The target is a putative dehydrogenase from Enterobacteriaceae, possibly just one domain of it.

Target sequence: MTLHCAFIGFGKSTTRYHLPYVLNRKDTWHVAHIFRRHAKPEEQAPHYSHIHFTSDLDEVLGDPQVKLVIVCTHADSHFEYAKRALEAGKKCAG

Starting nanobody, numbered sequentially along the chain: QVQLQESGGGLVQAGGSLRLSCAASGNTFSSRSMGWYRQAPGKEREFVAAIFSSGYLLYADSVKGRFTISRDNAKNTVYLQMNSLKPEDTAVYYCASAYARYWGQGTQVTVSS

Here is the predicted structure of the unmutated complex.
């Protein structure tokens, strides 16, 4: 049984540290979504081809299969994103 | 406030098809995620499918390739086309919106073997 998770933030913390770790655990975790405010060229990498990138946070928090949201944004927005994830009934890390 | 009314349930033989409808009333239908959930006797309610205002779609793994969610914004209606039905699809099916905050009354689907 694979657990679904999603990321809020698509910066170097996500791409260099958190995402590779989670993607190595595919028998446990499925990364369903990555939220970022603006599209980035790095999204086109083949190893992200099964991930839904979005600038609409409702598509992440409104997915009932997603149980864990990993917030990887700058400190000035981190609290508000974590709060929204918890209010949507998600477990939150980051 | 959103009010939701499901219809289209019934008894069908395994391998058959049904189309469920969910009529929504109230403001902001086109700006909300809409979805289908189901509850079999003695089990917790589970996710089936969702459609977002952008047109983005989600399906539970158990129904992928067999069920199709769609919406008609002019009619404020969400549909669930259910093909290749199995006895394990037997449940009360519920329409829901906005992070599953608003629920319909449910419609019974019974799939006989």
């Amino acid at each position: 049984m694979t657990l679904h998770c999603a990321f809020i933030g698509f910066g170097k913390s996500t791409t260099r540290y958190h995402l590779p770790y989670v993607l190595n655990r595919k028998d446990t975790w499925h990364v369903a979504h990555i939220f970022r405010r603006h599209a980035k060229p790095e999204e086109q990498a083949p190893h992200y081809s099964h991930i839904h990138f979005t600038s609409d946070l409702d598509e992440v928090l409104g997915d009932p299969q997603v149980k864990l949201v990993i917030v990887c944004t700058h400190a000035d927005s981190h609290f508000e994103y974590a709060k929204r994830a918890l209010e949507a009934g998600k477990k939150c890390a980051g | 406030q959103v009010q939701l009314q499901e219809s289209g349930g019934g008894l069908v033989q395994a391998g058959g098809s049904l189309r469920l409808s969910c009529a929504a009333s109230g403001n902001t239908f086109s700006s909300r995620s809409m979805g289908w959930y189901r509850q079999a006797p003695g089990k917790e309610r589970e996710f089936v499918a969702a459609i977002f205002s952008s047109g983005y779609l989600l399906y539970a793994d158990s129904v992928k390739g067999r069920f199709t969610i769609s919406r008609d914004n002019a009619k404020n209606t969400v549909y669930l086309q259910m093909n290749s039905l199995k006895p394990e699809d037997t449940a009360v099916y519920y329409c829901a919106s906005a992070y599953a905050r608003y629920w319909g009354q449910g419609t019974q689907v019974t799939v006989s073997s």

All structures and effects on binding here were computed rather than measured, so treat them as plausible guesses.

## Variant 1: F29->S

If I had to sum up the prediction for F29->S in a word, it'd be neutral. Neither phenylalanine nor serine at this CDR1 position kept a contact with the target. Binder Y99 newly reached target A88, but with no overall gain, so the starting design remained the parent.

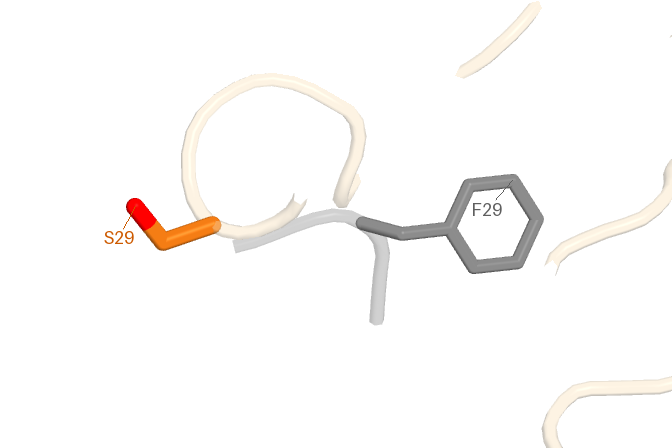
F29->S, with the old binder laid onto the new pose, the old side chain gray and the new one orange; target residues, blue in the close-ups, are too distant to appear here. Each close-up shows one of several predicted models, with close polar atoms joined by dashes; the text follows the consensus of the predictions, so the two can differ.

## Variant 2: F52->Y + Y56->E

Once F52->Y + Y56->E was introduced, predicted binding became much weaker. In the parent's CDR2, F52 lay against target D58, E59 and G62, while Y56 rested on target H33, H52 and E59 and hydrogen-bonded to that H52. The variant could not be placed reliably. A glutamate beside target E59 may have been repelled, though neither mutation's effect was isolated.

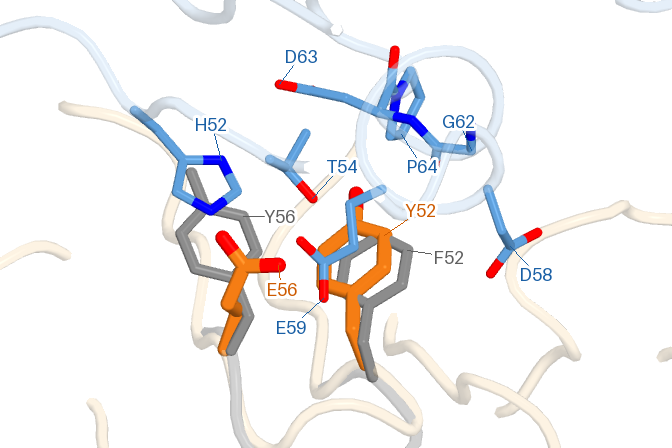
F52->Y + Y56->E laid onto the parent's pose, near target H52, D58, E59 and G62.

## Variant 3: Y99->F + A100->R

If tested, Y99->F + A100->R should come out behind the parent. In CDR3, Y99 had hydrogen-bonded to target D58 and leaned on target L61 and G62. Phenylalanine, lacking the hydroxyl, sat against D58 and G62 without that bond. Binder A100 had made no lasting contact, and arginine only grazed target P64. The missing hydrogen bond was a possible cause, but the arginine could also have contributed.

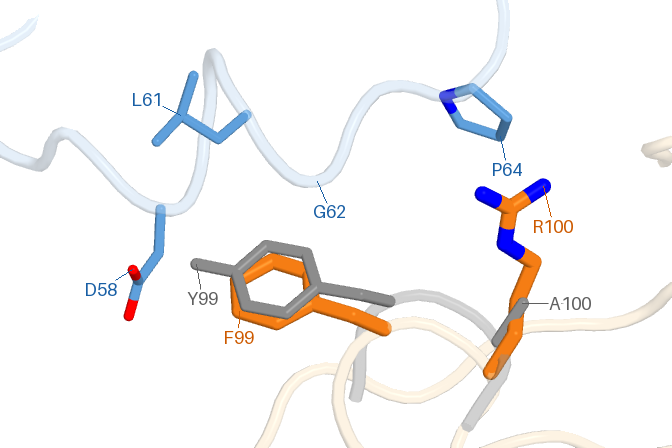
Y99->F + A100->R beside target D58, L61, G62 and P64.

## Variant 4: Y56->Q

My short summary of the prediction for Y56->Q would be much worse. Tyrosine had spread its ring across target H33, H52 and E59, and with glutamine no convincing complex emerged. Glutamine can still form hydrogen bonds, which suggested that polarity alone could not replace the ring's breadth and reach.

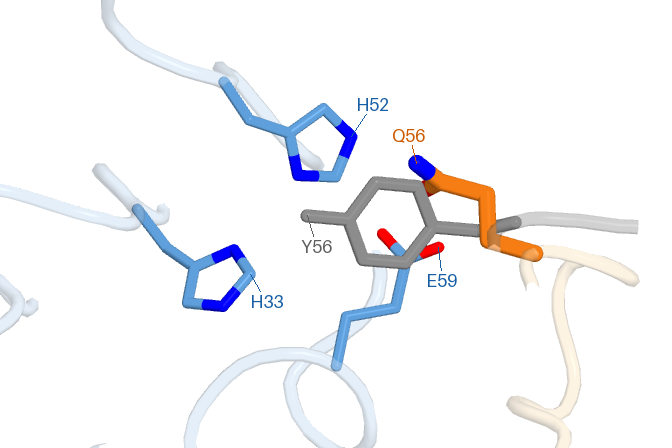
Y56->Q beside target H33, H52 and E59.

## Variant 5: Y99->A

With Y99->A in place, the nanobody became a weaker binder in the prediction. Alanine could offer neither tyrosine's hydrogen bond to target D58 nor its bulk against target L61 and G62. Trimming the side chain evidently had a cost, but the placement was too uncertain to show which loss mattered.

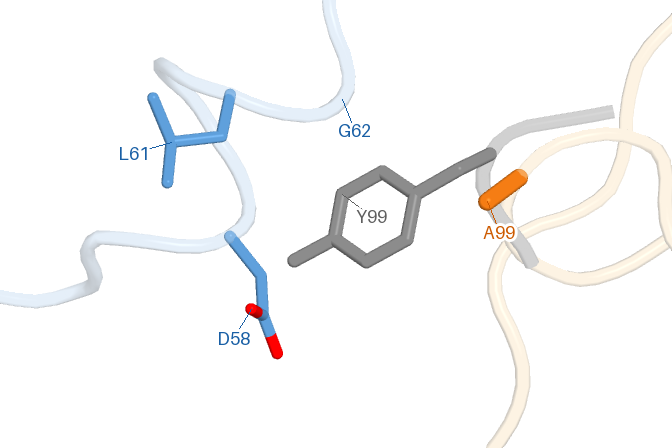
Y99->A beside target D58, L61 and G62.

## Variant 6: Y59->Q + Y99->K

Put to the test, Y59->Q + Y99->K would be expected to finish level with the parent. Binder Y59, in CDR2, had only brushed target Q65, whereas glutamine made a backbone hydrogen bond to it. Lysine kept none of Y99's contacts with target D58, L61 and G62. The new bond, or positive charge near an acidic surface, may have offset that loss. Neither mutation was kept.

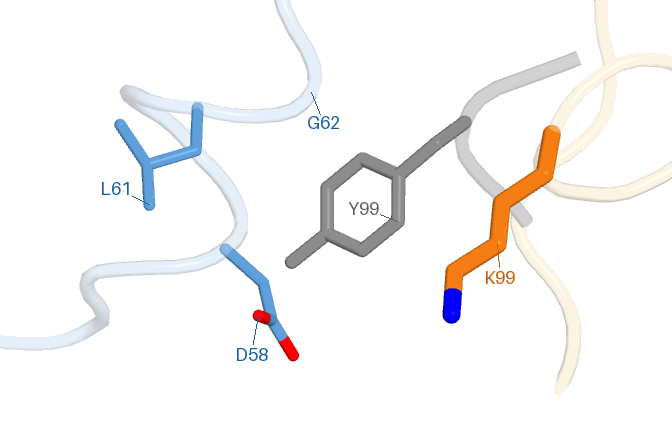
Y99->K beside target D58, L61 and G62.

## Variant 7: L58->D + Y59->F

In brief, the computed verdict on L58->D + Y59->F was far worse. Binder L58 had rested against target D63, with Y59 just reaching target Q65, and the variant found no dependable position. Putting a carboxylate next to D63 seemed the likelier problem, although the loss of the tyrosine hydroxyl was not examined separately.

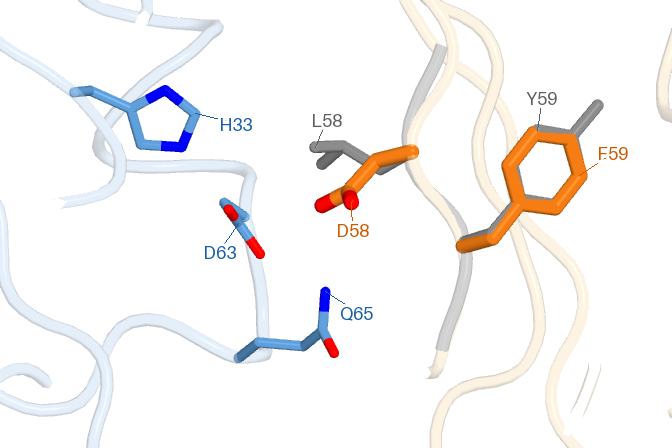
L58->D + Y59->F laid onto the parent's pose, near target H33, D63 and Q65.

## Variant 8: Y56->S

Once Y56->S went in, modelled binding fell sharply. Serine retained a hydroxyl but was presumably too short to cover target H33, H52 and E59 or to bond with H52 as tyrosine had. No trustworthy arrangement of the complex remained, which again pointed to the value of the ring.

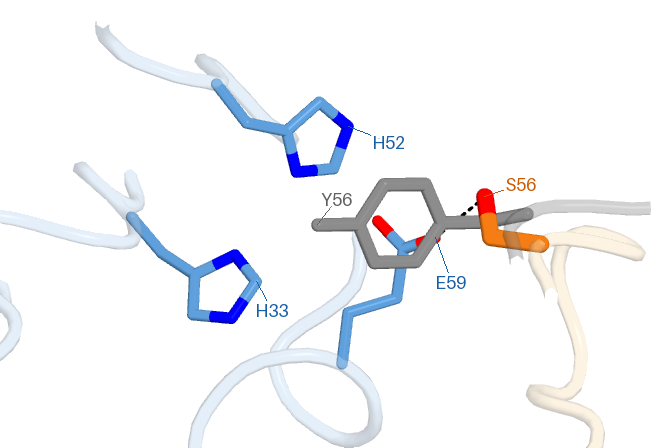
Y56->S beside target H33, H52 and E59.

## Variant 9: F52->H + Y99->F

In an experiment, F52->H + Y99->F should land far behind the parent. Histidine put a smaller, more polar ring where binder F52 had covered target D58, E59 and G62, and phenylalanine removed the hydroxyl that Y99 had offered to target D58. Both changes could have loosened the hold on that helix, but the new contacts could not be read with confidence.

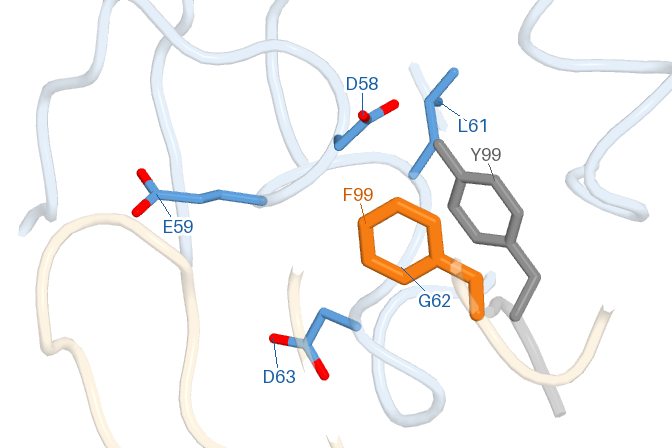
Y99->F beside target D58, E59, L61, G62 and D63.

## Variant 10: S33->N

One word for the predicted effect of S33->N would be better. Serine at this CDR1 position had made only glancing contact with target D58, and asparagine formed a hydrogen bond to it. The longer side chain probably brought a neutral donor within reach of the carboxylate. This variant became the parent.

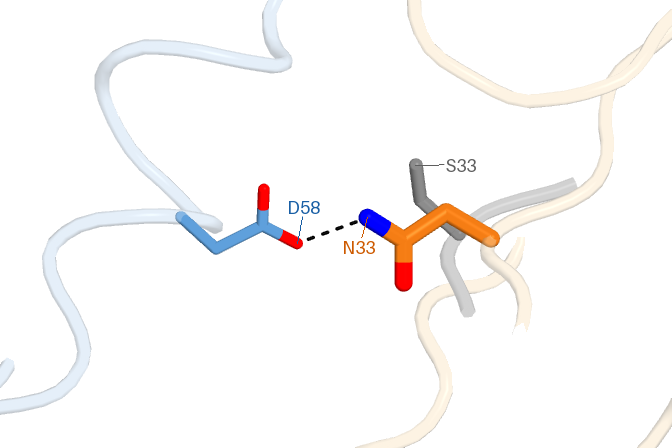
S33->N beside target D58.

## Variant 11: T28->I + A98->I

Adding T28->I + A98->I made the nanobody a tighter predicted binder. Position 28 in CDR1 had no steady contact before or after. In CDR3, I98 lightly touched target D58 and G62, which alanine had not, and Y99 settled against D58 too. However, binder N33 lost its hydrogen bond to target D58, and binder F52 lost contact with target G62.

Isoleucine may have filled space beside the helix, but neither mutation could be credited alone. Both were carried forward.

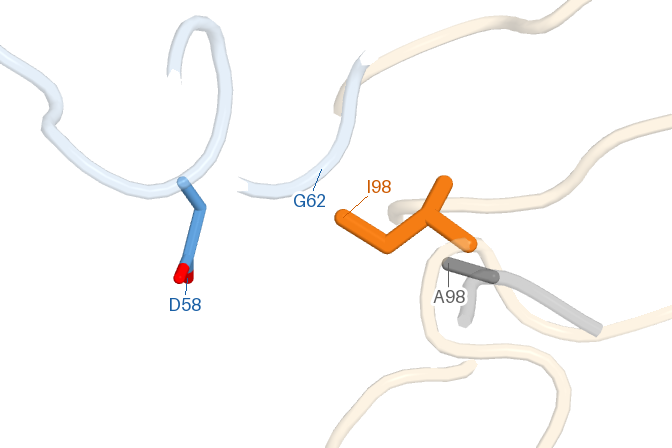
A98->I beside target D58 and G62.

## Variant 12: L58->R + I98->Q

If tested, L58->R + I98->Q should trail the parent by a wide margin. Arginine kept leucine's contact with target D63, added a salt bridge to it and hydrogen-bonded to target H4. Binder Q98 and N33 both bonded to target D58, and binder F52 gained target G62 and D63, while Y99 stopped packing against D58.

These contacts did not explain the drop. The new polar groups may have cost more to strip of water than their bonds repaid.

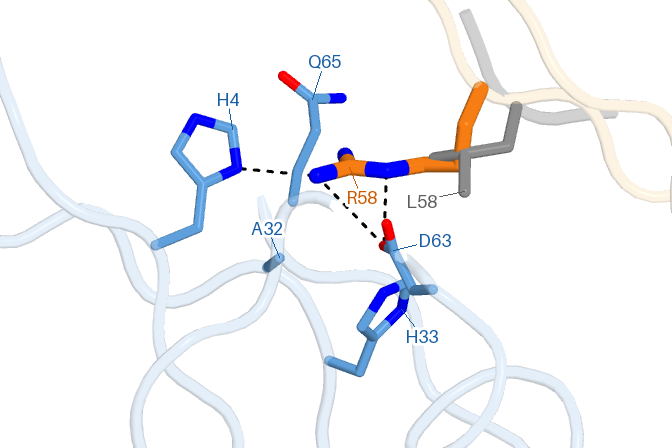
L58->R beside target H4, H33, D63 and Q65.

## Variant 13: N33->D + Y99->F

Summed up in a word, the forecast for N33->D + Y99->F was worse. Binder N33 had been skimming target D58, and aspartate put a like charge close to it. Phenylalanine preserved Y99's packing against target D58, L61 and G62 but lost the hydrogen bond. Repulsion and the missing donor were both reasonable suspects.

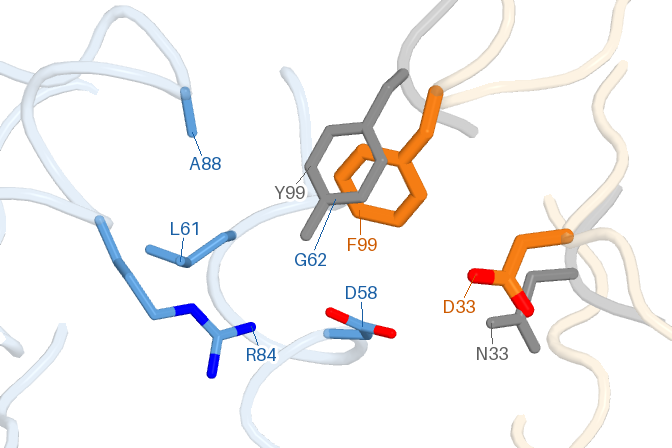
N33->D + Y99->F beside target D58, L61, G62, R84 and A88.

## Variant 14: F29->R + A100->R

Once F29->R + A100->R was introduced, computed binding became tighter. Binder position 29 still had no stable contact. Unlike alanine, R100 brushed target P64 and A88, and neighbouring Y99 gained packing against A88.

Extra positive charge may have suited this acidic site, but the contacts gave only a thin explanation. A100->R had also appeared in a losing pair with Y99->F, so its own contribution was unclear. Both arginines went into the new parent.

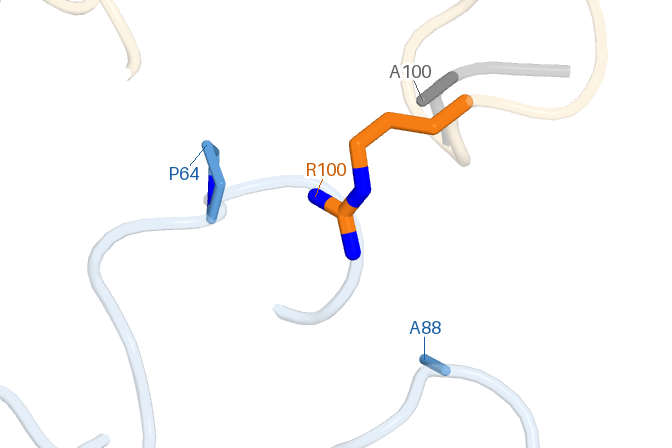
A100->R beside target P64 and A88.

## Variant 15: Y56->R + I98->L

On testing, Y56->R + I98->L would be expected to fall far behind the parent. Of tyrosine's contacts with target H33, H52 and E59, arginine kept only the packing against H52. Leucine sat on target G62 as isoleucine had.

Elsewhere, binder N33 gained target D56 and E59, binder F52 traded target D58 for D63, and binder F47 and L58 lost target Q65 and D63, respectively. Given the earlier substitutions at 56, losing the ring seemed the likelier cause.

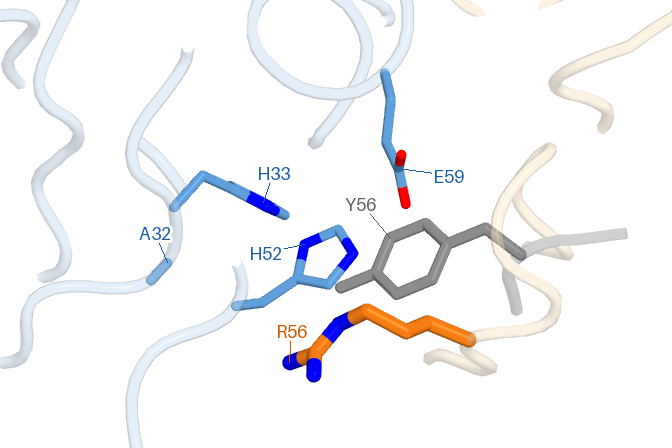
Y56->R beside target A32, H33, H52 and E59.

## Variant 16: S54->D

If I had to sum up the prediction for S54->D, it'd be much worse. This CDR2 serine had hydrogen-bonded to target E59, and with aspartate no credible binding arrangement was found. Replacing a hydroxyl with a carboxylate probably turned an attraction into a repulsion.

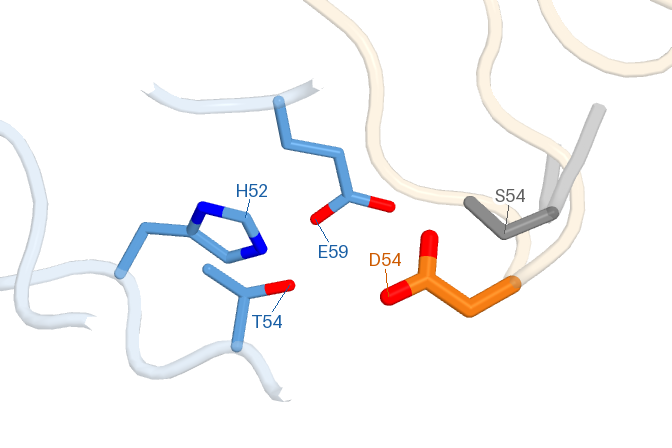
S54->D beside target H52, T54 and E59.

## Variant 17: Y56->T

With Y56->T introduced, the nanobody was predicted to bind more weakly. Threonine touched target E59 and hydrogen-bonded to it, but gave up tyrosine's contacts with target H33 and H52. Holding E59 may explain why the penalty was milder than with serine or glutamine, though those mutations were made on a different parent.

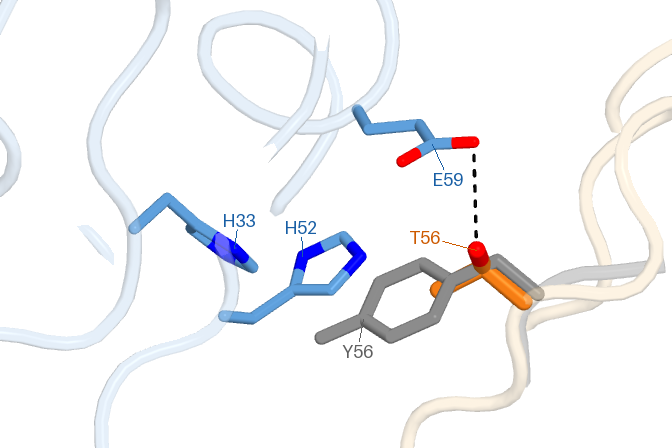
Y56->T beside target H33, H52 and E59.

## Variant 18: F52->H + Y99->H

If tested, F52->H + Y99->H should come out a long way behind the parent. Binder F52 had covered target D58 and E59, while Y99 had bonded to D58 and nestled against it and target L61, G62 and A88. The variant had no reliable placement. The smaller, more polar histidine rings presumably covered this surface poorly, though the blame could not be divided between them.

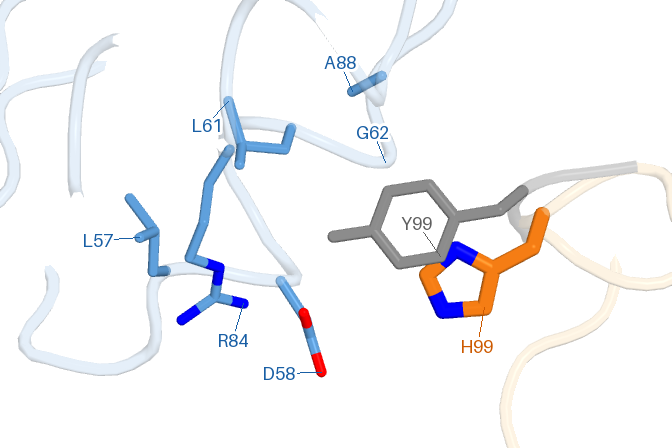
Y99->H beside target D58, L61, G62, R84 and A88.

## The resulting design and the target's preferences

The best design was variant 14, carrying T28->I + F29->R + S33->N + A98->I + A100->R. It was predicted to bind far better than the start, with moderate confidence in the modelled interface.

Final sequence: QVQLQESGGGLVQAGGSLRLSCAASGNIRSSRNMGWYRQAPGKEREFVAAIFSSGYLLYADSVKGRFTISRDNAKNTVYLQMNSLKPEDTAVYYCASIYRRYWGQGTQVTVSS

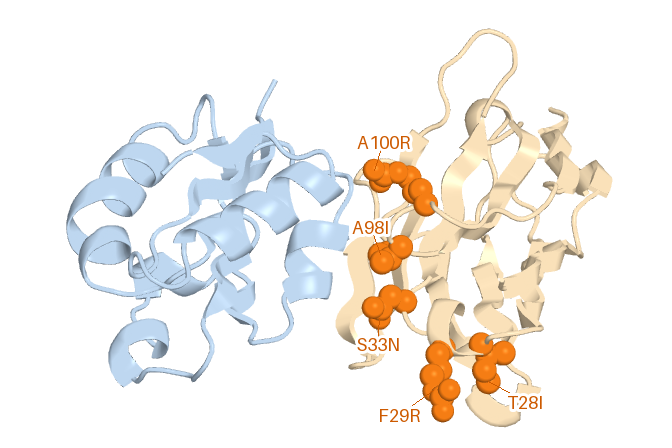
The whole final complex, with the target pale blue, the binder pale orange and side chains that differ from the start as orange spheres.

The predictions favored aromatic rings and neutral hydrogen-bond donors around the target's acidic D58, E59 and D63. The clearest preferences in the binder were tyrosine at 56, against target H33, H52 and E59, and serine over aspartate at 54, facing target E59. Tyrosine at 99 suited target D58, L61, G62 and A88, although lysine was tolerated alongside Y59->Q. Hydrophobic F52 and L58 also looked worth keeping, but were only changed in pairs. Framework F47, against target P64 and Q65, was never varied.

Predicted gains came from around that core: asparagine at binder position 33, the isoleucine pair at 28 and 98, and the arginine pair at 29 and 100. Only the asparagine was shown to help alone. The predictions argued against removing the ring at 56 and against acidic residues facing the target's own, since every variant with one at binder position 33, 54, 56 or 58 fared worse. They also gave no reason to trade the hydrophobic pair at 58 and 98 for extra polar bonds.